Designing a nanobody against the toxin CcdB

The target is the toxin CcdB from Alphaproteobacteria: MAVFSVHRIRQTAQRVVVLQYPGLDTGPALMVAPLYPAEAKLELEVVTPRVEIGGEAFLVATHLMAAVHRGDLGAAETSLAAYEYPIAKAINRLFFGI

The starting nanobody, numbered sequentially along its chain: QVQLVESGGGLVQAGGSLRLSCAASGYISSIIIMGWFRQAPGKEREGVAAMIGNGIITLYADSVKGRFTISRDKGKNTVYLQMDSLKPEDTATYYCAALVAVSRGSRSKQWGQGTQVTVSS

Predicted structure:
Amino acid sequence: MAVFSVHRIRQTAQRVVVLQYPGLDTGPALMVAPLYPAEAKLELEVVTPRVEIGGEAFLVATHLMAAVHRGDLGAAETSLAAYEYPIAKAINRLFFGI
Amino acid sequence: QVQLVESGGGLVQAGGSLRLSCAASGYISSIIIMGWFRQAPGKEREGVAAMIGNGIITLYADSVKGRFTISRDKGKNTVYLQMDSLKPEDTATYYCAALVAVSRGSRSKQWGQGTQVTVSS
Repeated sequence: MAVFSVHRIRQTAQRVVVLQYPGLDTGPALMVAPLYPAEAKLELEVVTPRVEIGGEAFLVATHLMAAVHRGDLGAAETSLAAYEYPIAKAINRLFFGI
Repeated sequence: QVQLVESGGGLVQAGGSLRLSCAASGYISSIIIMGWFRQAPGKEREGVAAMIGNGIITLYADSVKGRFTISRDKGKNTVYLQMDSLKPEDTATYYCAALVAVSRGSRSKQWGQGTQVTVSS
């Protein structure tokens, strides 16, 4: 399971992106951010970067990051590695306040 | 319920190097981001470097790029800041910080006590 991989939560089908490298020292839980269809009312400056999956626009809700168990994730559907820069910028805003 | 303990600060001449360590303990599986801030006397605390998880994403302040490197021990919950080519303007108290998930989307930033770095000319 790779950083920036997109999965669905098995129980809800909610799309999430993995933001934590699933290697050593993470235990059974992974840090993920939910993906929502892009809507103006959900968009926050910088912290909800816009991405495309299958020609549809989604928001990466980094401010709603949460731990999920590895077993709650379905198979990887795609990767958002191409969006590393805007996702890192969002995390920079959350952590450093810039 | 994460504790952060910094070490490795000290006095060094300009052009020298130091390595800071930050050991995390407690509920470490909740850590989203670890990183370093610094605060010089009379100035606001500023971000220096950060990493997500095991270091796939690293971020640096422009003033330290190419001179400072953030890293992490494999299998341990210790983050390092390697500081090379130190300048007097790098003099500050350096704080380890962690962004921690607490519950239901809540997040908290946890701070260490700080370690002093003094760079003499």

All structures and binding effects here are model predictions, not experimental findings.

1. If I28T/G55S/I56T/G105T went into the binder, would the complex be more or less stable? Much more stable, by prediction. In CDR3, T105 supplies a side chain that meets target L64, while binder R107 gains contact with L64 and a hydrogen bond to the target's M65 backbone. In CDR2, S55 grazes target Q20 and Y21, and T56 retains the contact with Y21. Position 28 in CDR1 makes no lasting contact either way. Better anchoring of CDR3 may explain the gain, though no change is isolated. This mutant becomes the reference, the best design so far.

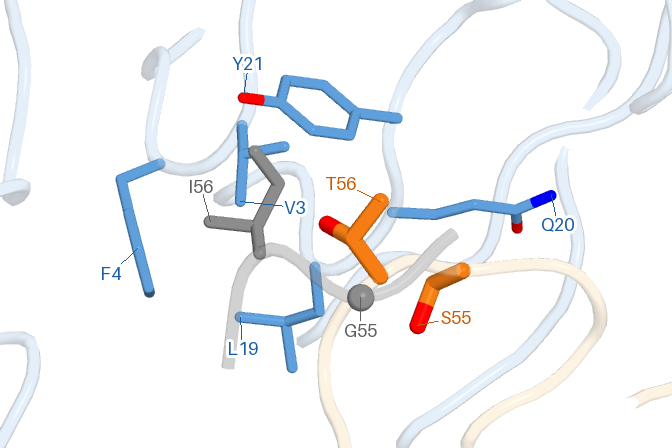
I56T and G55S near target L19, Q20 and Y21, with old side chains gray, new ones orange and target residues blue. These views use one predicted model apiece and draw its polar contacts as dashes; the text counts only contacts that most of the models share.

2. What does I33L do to affinity? It lowers the predicted affinity. This CDR1 residue still lies against target M65 and F95 and even adds I91, but binder N54 loses target T26. Moving the side chain's branch point may shift the binder enough to disturb CDR2. The reference stays.

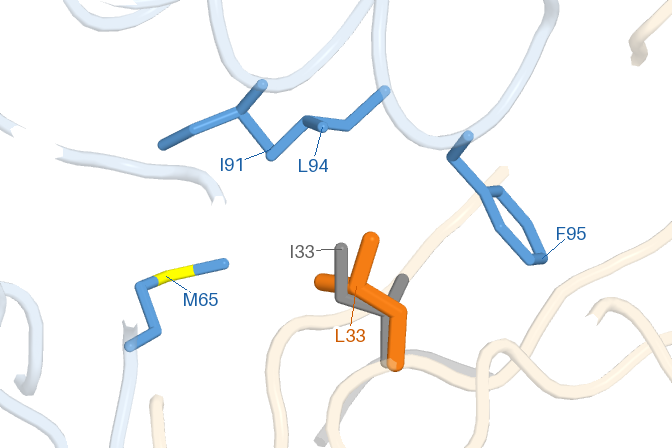
I33L among target M65, I91, L94 and F95.

3. How should N54Q/I57L/A98F rank against the reference? Far below it in predicted binding. The mutant has no reliable placement, so only the old contacts can guide us. In CDR2, N54 hydrogen-bonds to the target's D25 backbone and touches T26, while I57 meets target F4 and L19. In CDR3, A98 skims target F95. A longer amide or a bulky ring might not fit, and all three changes are dropped.

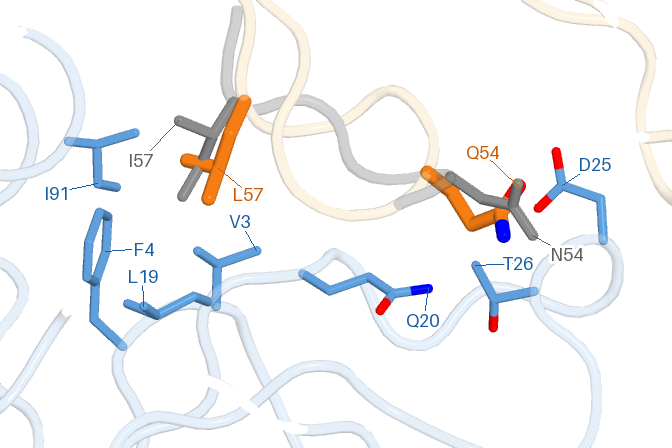
I57L and N54Q overlaid on the reference pose, near target F4, L19, D25 and T26.

4. Any binding penalty from I33H/N54S/I57L/L99V? Yes, a large predicted one, with no dependable model of the complex. Binder I33 and L99, the latter in CDR3, both rest on target F95, with M65 and L94 as their respective other partners. A polar histidine and a shorter valine could weaken that hydrophobic cluster, although the CDR2 changes may contribute. We keep the reference.

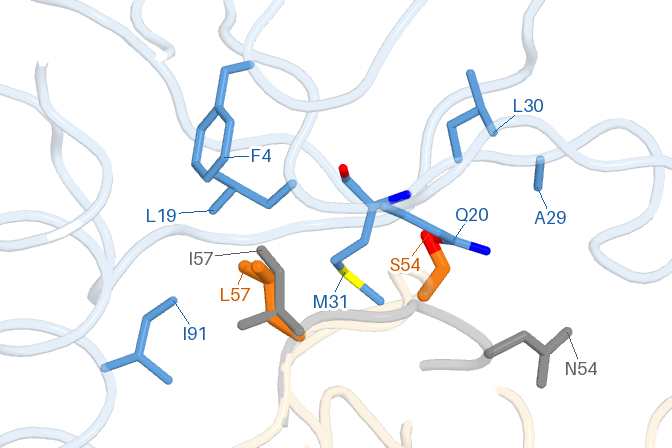
I57L and N54S overlaid on the reference pose, near target F4, L19, Q20 and M31.

5. Should we expect R104S to boost binding? No, expect essentially no change. Arginine and serine at this CDR3 position both just brush target L64, so the long, charged side chain seems to contribute little. The change is not kept.

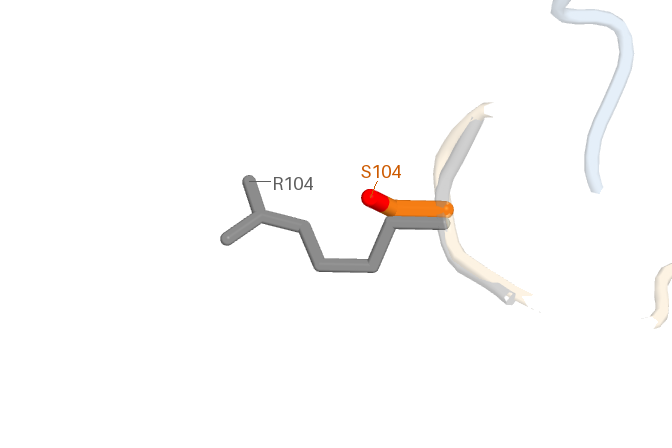
R104S, with no target residue close enough to be drawn.

6. With T105P in the binder, is the complex more or less stable? Much less stable, the model predicts, and the binding geometry becomes uncertain. Binder T105 normally leans on target L64. Proline restricts the backbone and removes its NH, which may bend CDR3 out of its binding shape. Threonine stays.

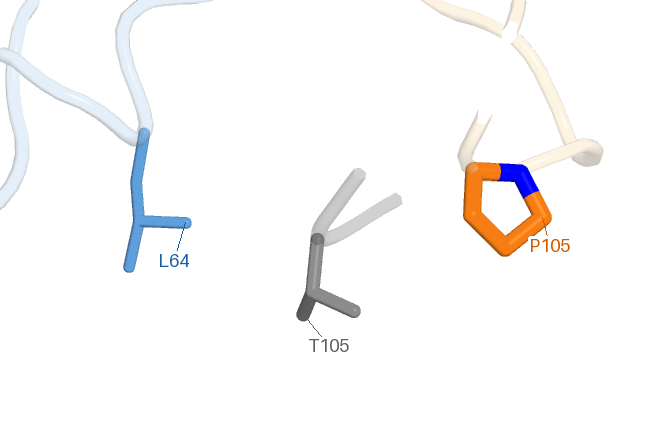
T105P overlaid on the reference pose, beside target L64.

7. What does I52V/G53I/N54F/T58I do to affinity? Predicted affinity falls sharply, and no clear binding arrangement emerges. All four sit in CDR2. I52 normally meets target M31, M65 and I91, N54 meets target D25 and T26, and G53 and T58 have no lasting partners. Three larger hydrophobic side chains might crowd the loop, but we cannot single one out. The set is discarded.

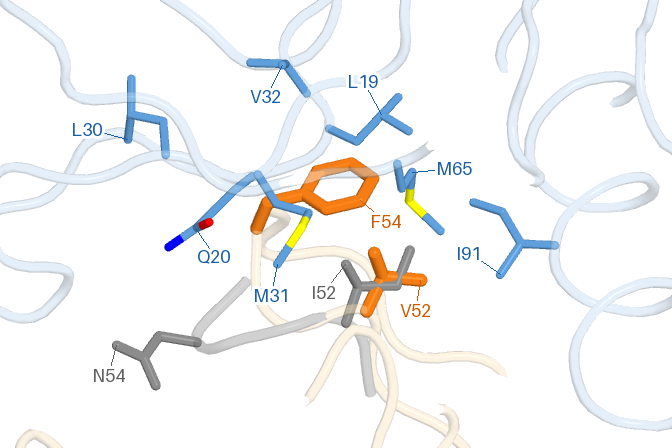
N54F and I52V overlaid on the reference pose, near target L19, M31, M65 and I91.

8. Where does R107I rank against the reference? Far below it in modelled binding, with no trustworthy pose. Binder R107 lies along target L64 and hydrogen-bonds to the backbone of L64 and M65. Isoleucine is hydrophobic but lacks arginine's reach and side-chain donors, so it probably cannot anchor CDR3 in the same way. Arginine remains.

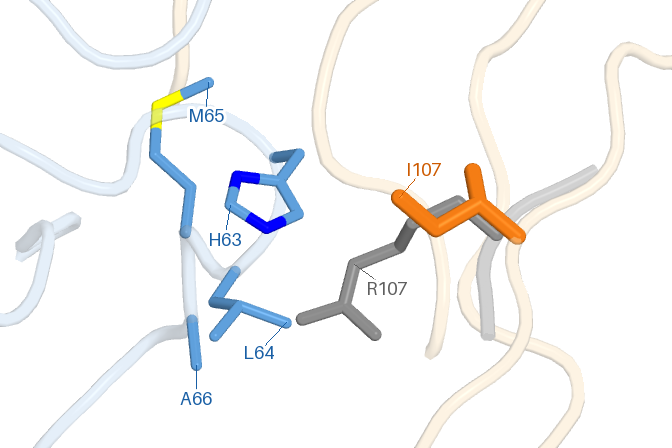
R107I overlaid on the reference pose, beside target H63, L64, M65 and A66.

9. Is there a binding penalty from I32D? Yes, a heavy one is predicted, and the binder's position is left in doubt. I32 in CDR1 sits against target M31 and M65. Methionines offer nothing to compensate a carboxylate for leaving water, which likely makes aspartate costly here. The reference stands.

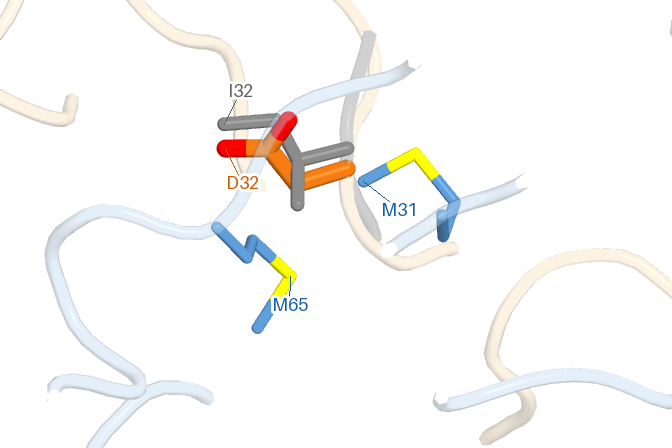
I32D beside target M31 and M65.

10. Should we expect a boost from I57L? No, expect about the same binding. Leucine keeps target L19 and loses F4 at no evident cost. This suggests that the other changes drive the losses in mutants 3 and 4. Isoleucine is retained.

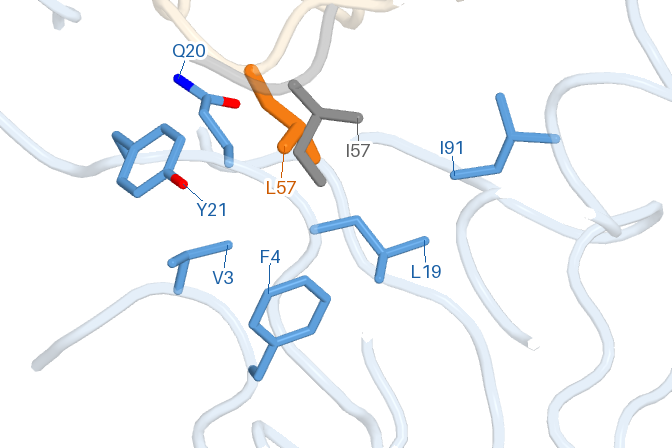
I57L near target F4, L19, Y21 and I91.

11. Would I52E/N54S/S55N make the complex more or less stable? Far less stable in the prediction, which finds no convincing fit. Glutamate puts a charge where binder I52 meets hydrophobic target M31, M65 and I91. That is the likeliest problem, though the other changes could upset CDR2 near target Q20, Y21, D25 and T26. None is adopted.

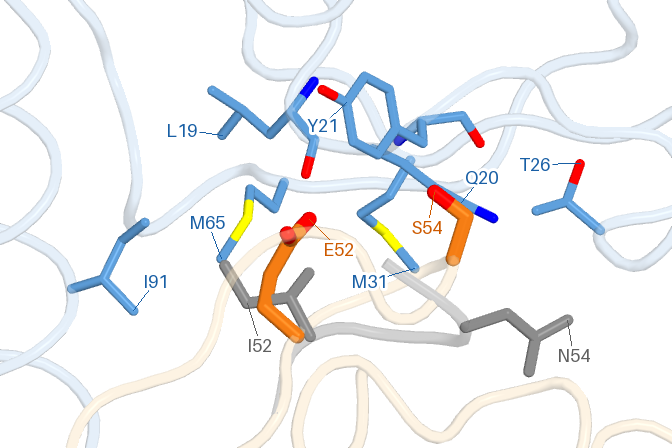
I52E and N54S overlaid on the reference pose, near target T26, M31, M65 and I91.

12. What happens to affinity with S55V/L59S/L99F/T105I? Computed affinity drops steeply, and the binder cannot be placed with confidence. L59 in CDR2 spans target A88, I91, N92 and F96, a helical surface that serine is probably too small to cover. Phenylalanine at binder position 99 might also crowd target L94 and F95. The effects cannot be separated, and the reference holds.

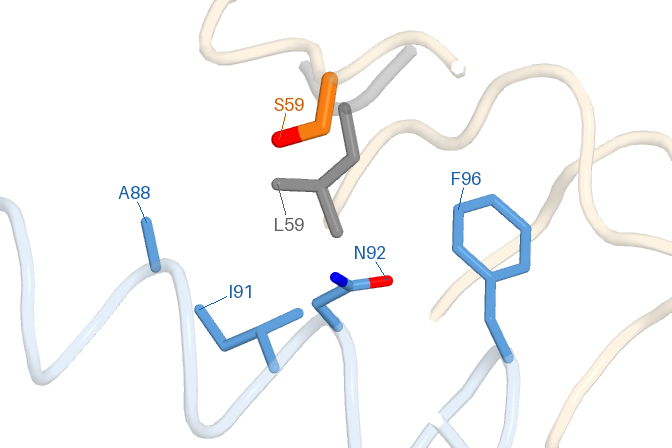
L59S overlaid on the reference pose, against target A88, I91, N92 and F96.

13. How should I32L/M34S/I52V be ranked? Above the reference in predicted binding. Binder L32 keeps target M31 and M65, and position 34 in CDR1 only grazes target F95 before and after. The smaller V52 holds target M31 and I91 and trades M65 for L19, while binder L59 loses F96. CDR2 may be settling differently, but the contacts do not clearly explain the gain. This is the new reference.

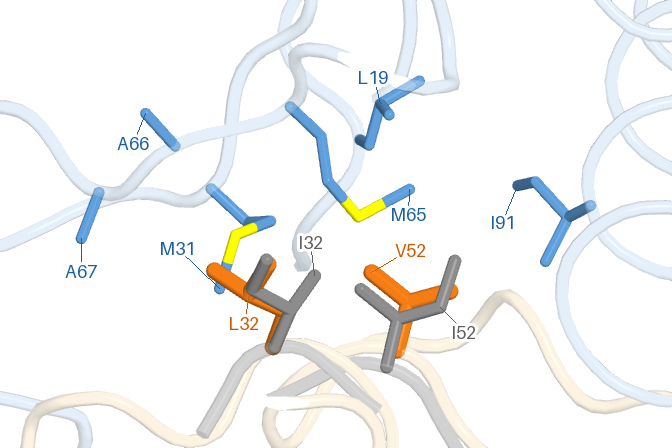
I52V and I32L near target L19, M31, M65 and I91.

14. Does L32Y/G35P/V52P/R107F carry a binding penalty? Yes, a severe one by prediction, with no credible bound structure. Tyrosine may be too bulky against target M31 and M65. The prolines could distort the binder's backbone near target F95 and I91. Phenylalanine removes the arginine whose replacement is already costly in mutant 8. We carry none forward.

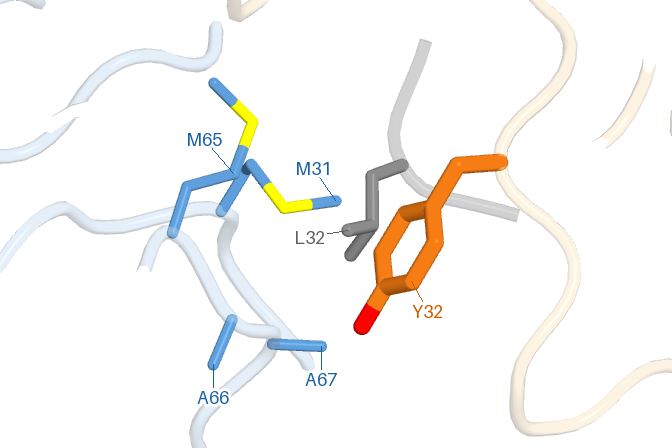
L32Y overlaid on the reference pose, near target M31, M65, A66 and A67.

15. Should S34M/N54G/A101K/R104S boost binding? No, expect it to stay about level. Binder N54, which in this reference hydrogen-bonds to target Q20 and touches T26, gives way to a glycine that merely skims Q20. In CDR3, K101 gains target A66 and S104 brushes L64, while T105 loses L64. M34 remains at the edge of target F95. Gains and losses may cancel, and the reference is unchanged.

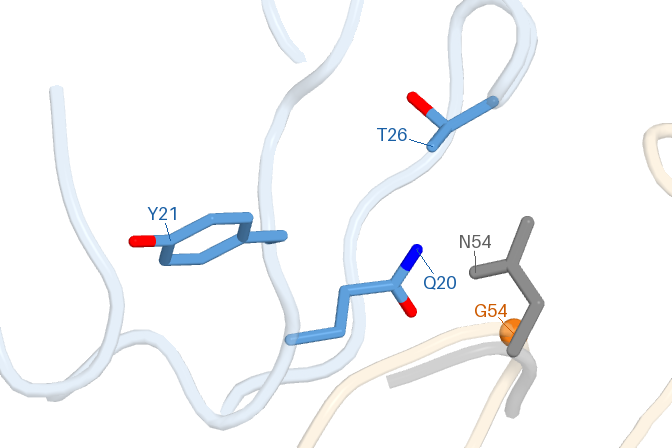
N54G near target Q20, Y21 and T26.

16. If L32I went in, would the complex be more or less stable? About equally stable, as modelled. Both isomers contact target M31 and M65, so either aliphatic shape seems to serve. Together with mutant 15, this hints that V52 matters most in mutant 13, though it is never tested alone. Leucine stays.

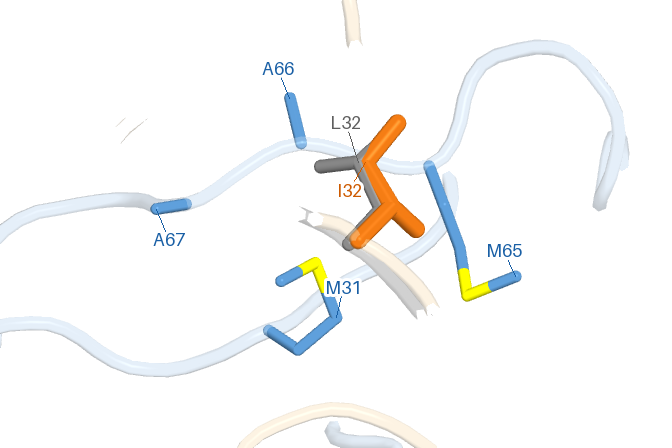
L32I beside target M31, M65, A66 and A67.

17. What does G53I do to affinity? It raises the predicted affinity. Glycine has no lasting contact, and isoleucine itself only grazes target M31. Its neighbor, binder N54, now nestles against target A29 and L30 and forms a backbone-to-backbone hydrogen bond with M31. Replacing flexible glycine with a β-branched residue plausibly shapes CDR2 to pair with this target strand. With I52V also tolerated, suspicion in mutant 7 shifts to N54F or T58I. This mutant becomes the reference.

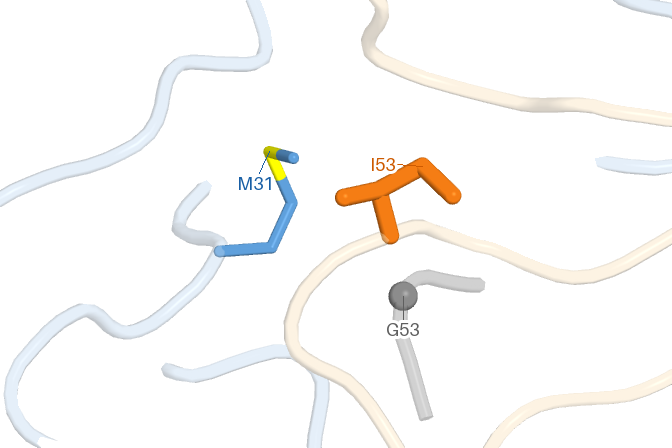
G53I beside target M31.

18. How does N54G rank against this reference? Far below it in computed binding, with no secure placement. Glycine could still make the backbone bond to target M31, but it has no side chain to set against A29 and L30, and it loosens the loop. The same change is tolerated within mutant 15, so N54 may become essential only once CDR2 lies along the strand. Asparagine is kept.

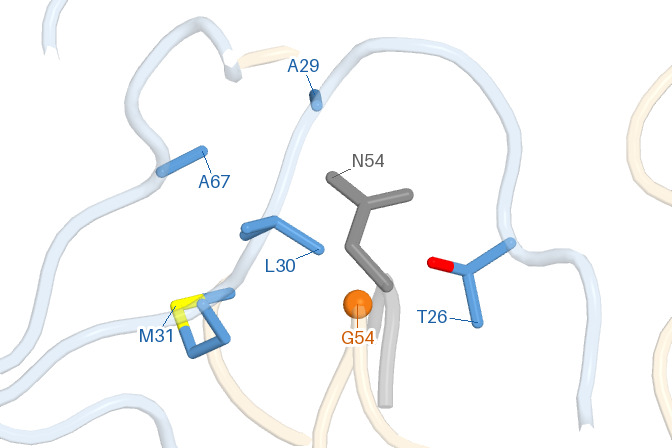
N54G overlaid on the reference pose, near target A29, L30 and M31.

19. Any binding penalty from I31L/A50M/T105D? Yes, a large one is predicted, and the pose is unresolved. Binder A50 in CDR2 sits against target F95 and F96, where methionine may not fit. Aspartate puts a charge beside target L64, whereas I31 in CDR1 has only slight contact with target M31. The first two are plausible causes, neither isolated. The reference stays.

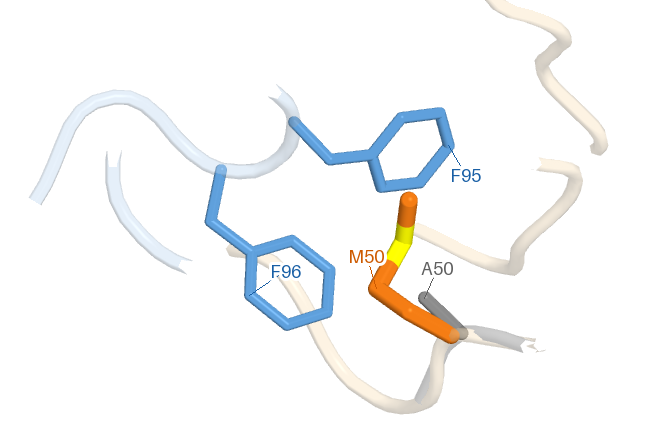
A50M overlaid on the reference pose, against target F95 and F96.

The best design overall is mutant 17, which carries I28T/I32L/M34S/I52V/G53I/G55S/I56T/G105T. It has a confidently modelled interface and far better predicted binding than the start: QVQLVESGGGLVQAGGSLRLSCAASGYTSSILISGWFRQAPGKEREGVAAMVINSTITLYADSVKGRFTISRDKGKNTVYLQMDSLKPEDTATYYCAALVAVSRTSRSKQWGQGTQVTVSS

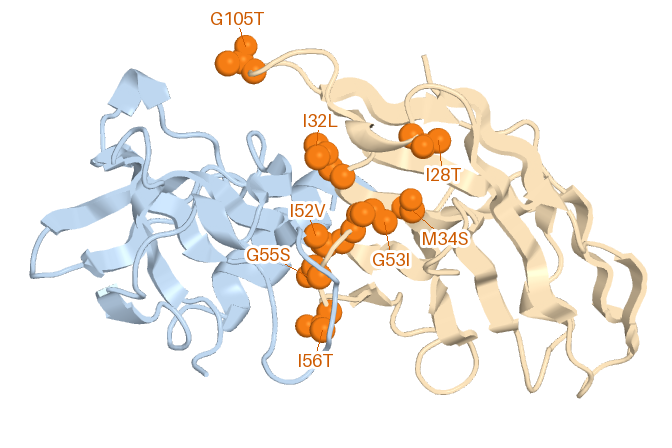
The final complex, with the target pale blue, the binder pale orange and side chains that differ from the start as orange spheres.

What does CcdB want from a binder? The predictions favor hydrophobic side chains of closely matched size over its helical I91, L94, F95 and F96 and its M31 and M65. The binder supplies leucine or isoleucine at 32, I33, framework F37, a small A50, V52, L59 and L99, with isoleucine or leucine at 57 against target L19.

They also favor hydrogen bonds to the target's backbone. Binder N54, supported by I53, bonds to M31, S55 to L19, T56 to Y21, R107 to L64 and M65, and K109 to F95. Binder T105 adds packing on target L64, and framework K74 forms a salt bridge with target D25.

The predictions argue against aspartate at binder position 32, leucine at 33, proline at 105, losing R107, and glycine at 54 once I53 is present. On weaker evidence from combined changes, they also disfavor a charge at 52, extra bulk at 50 and a small polar residue at 59.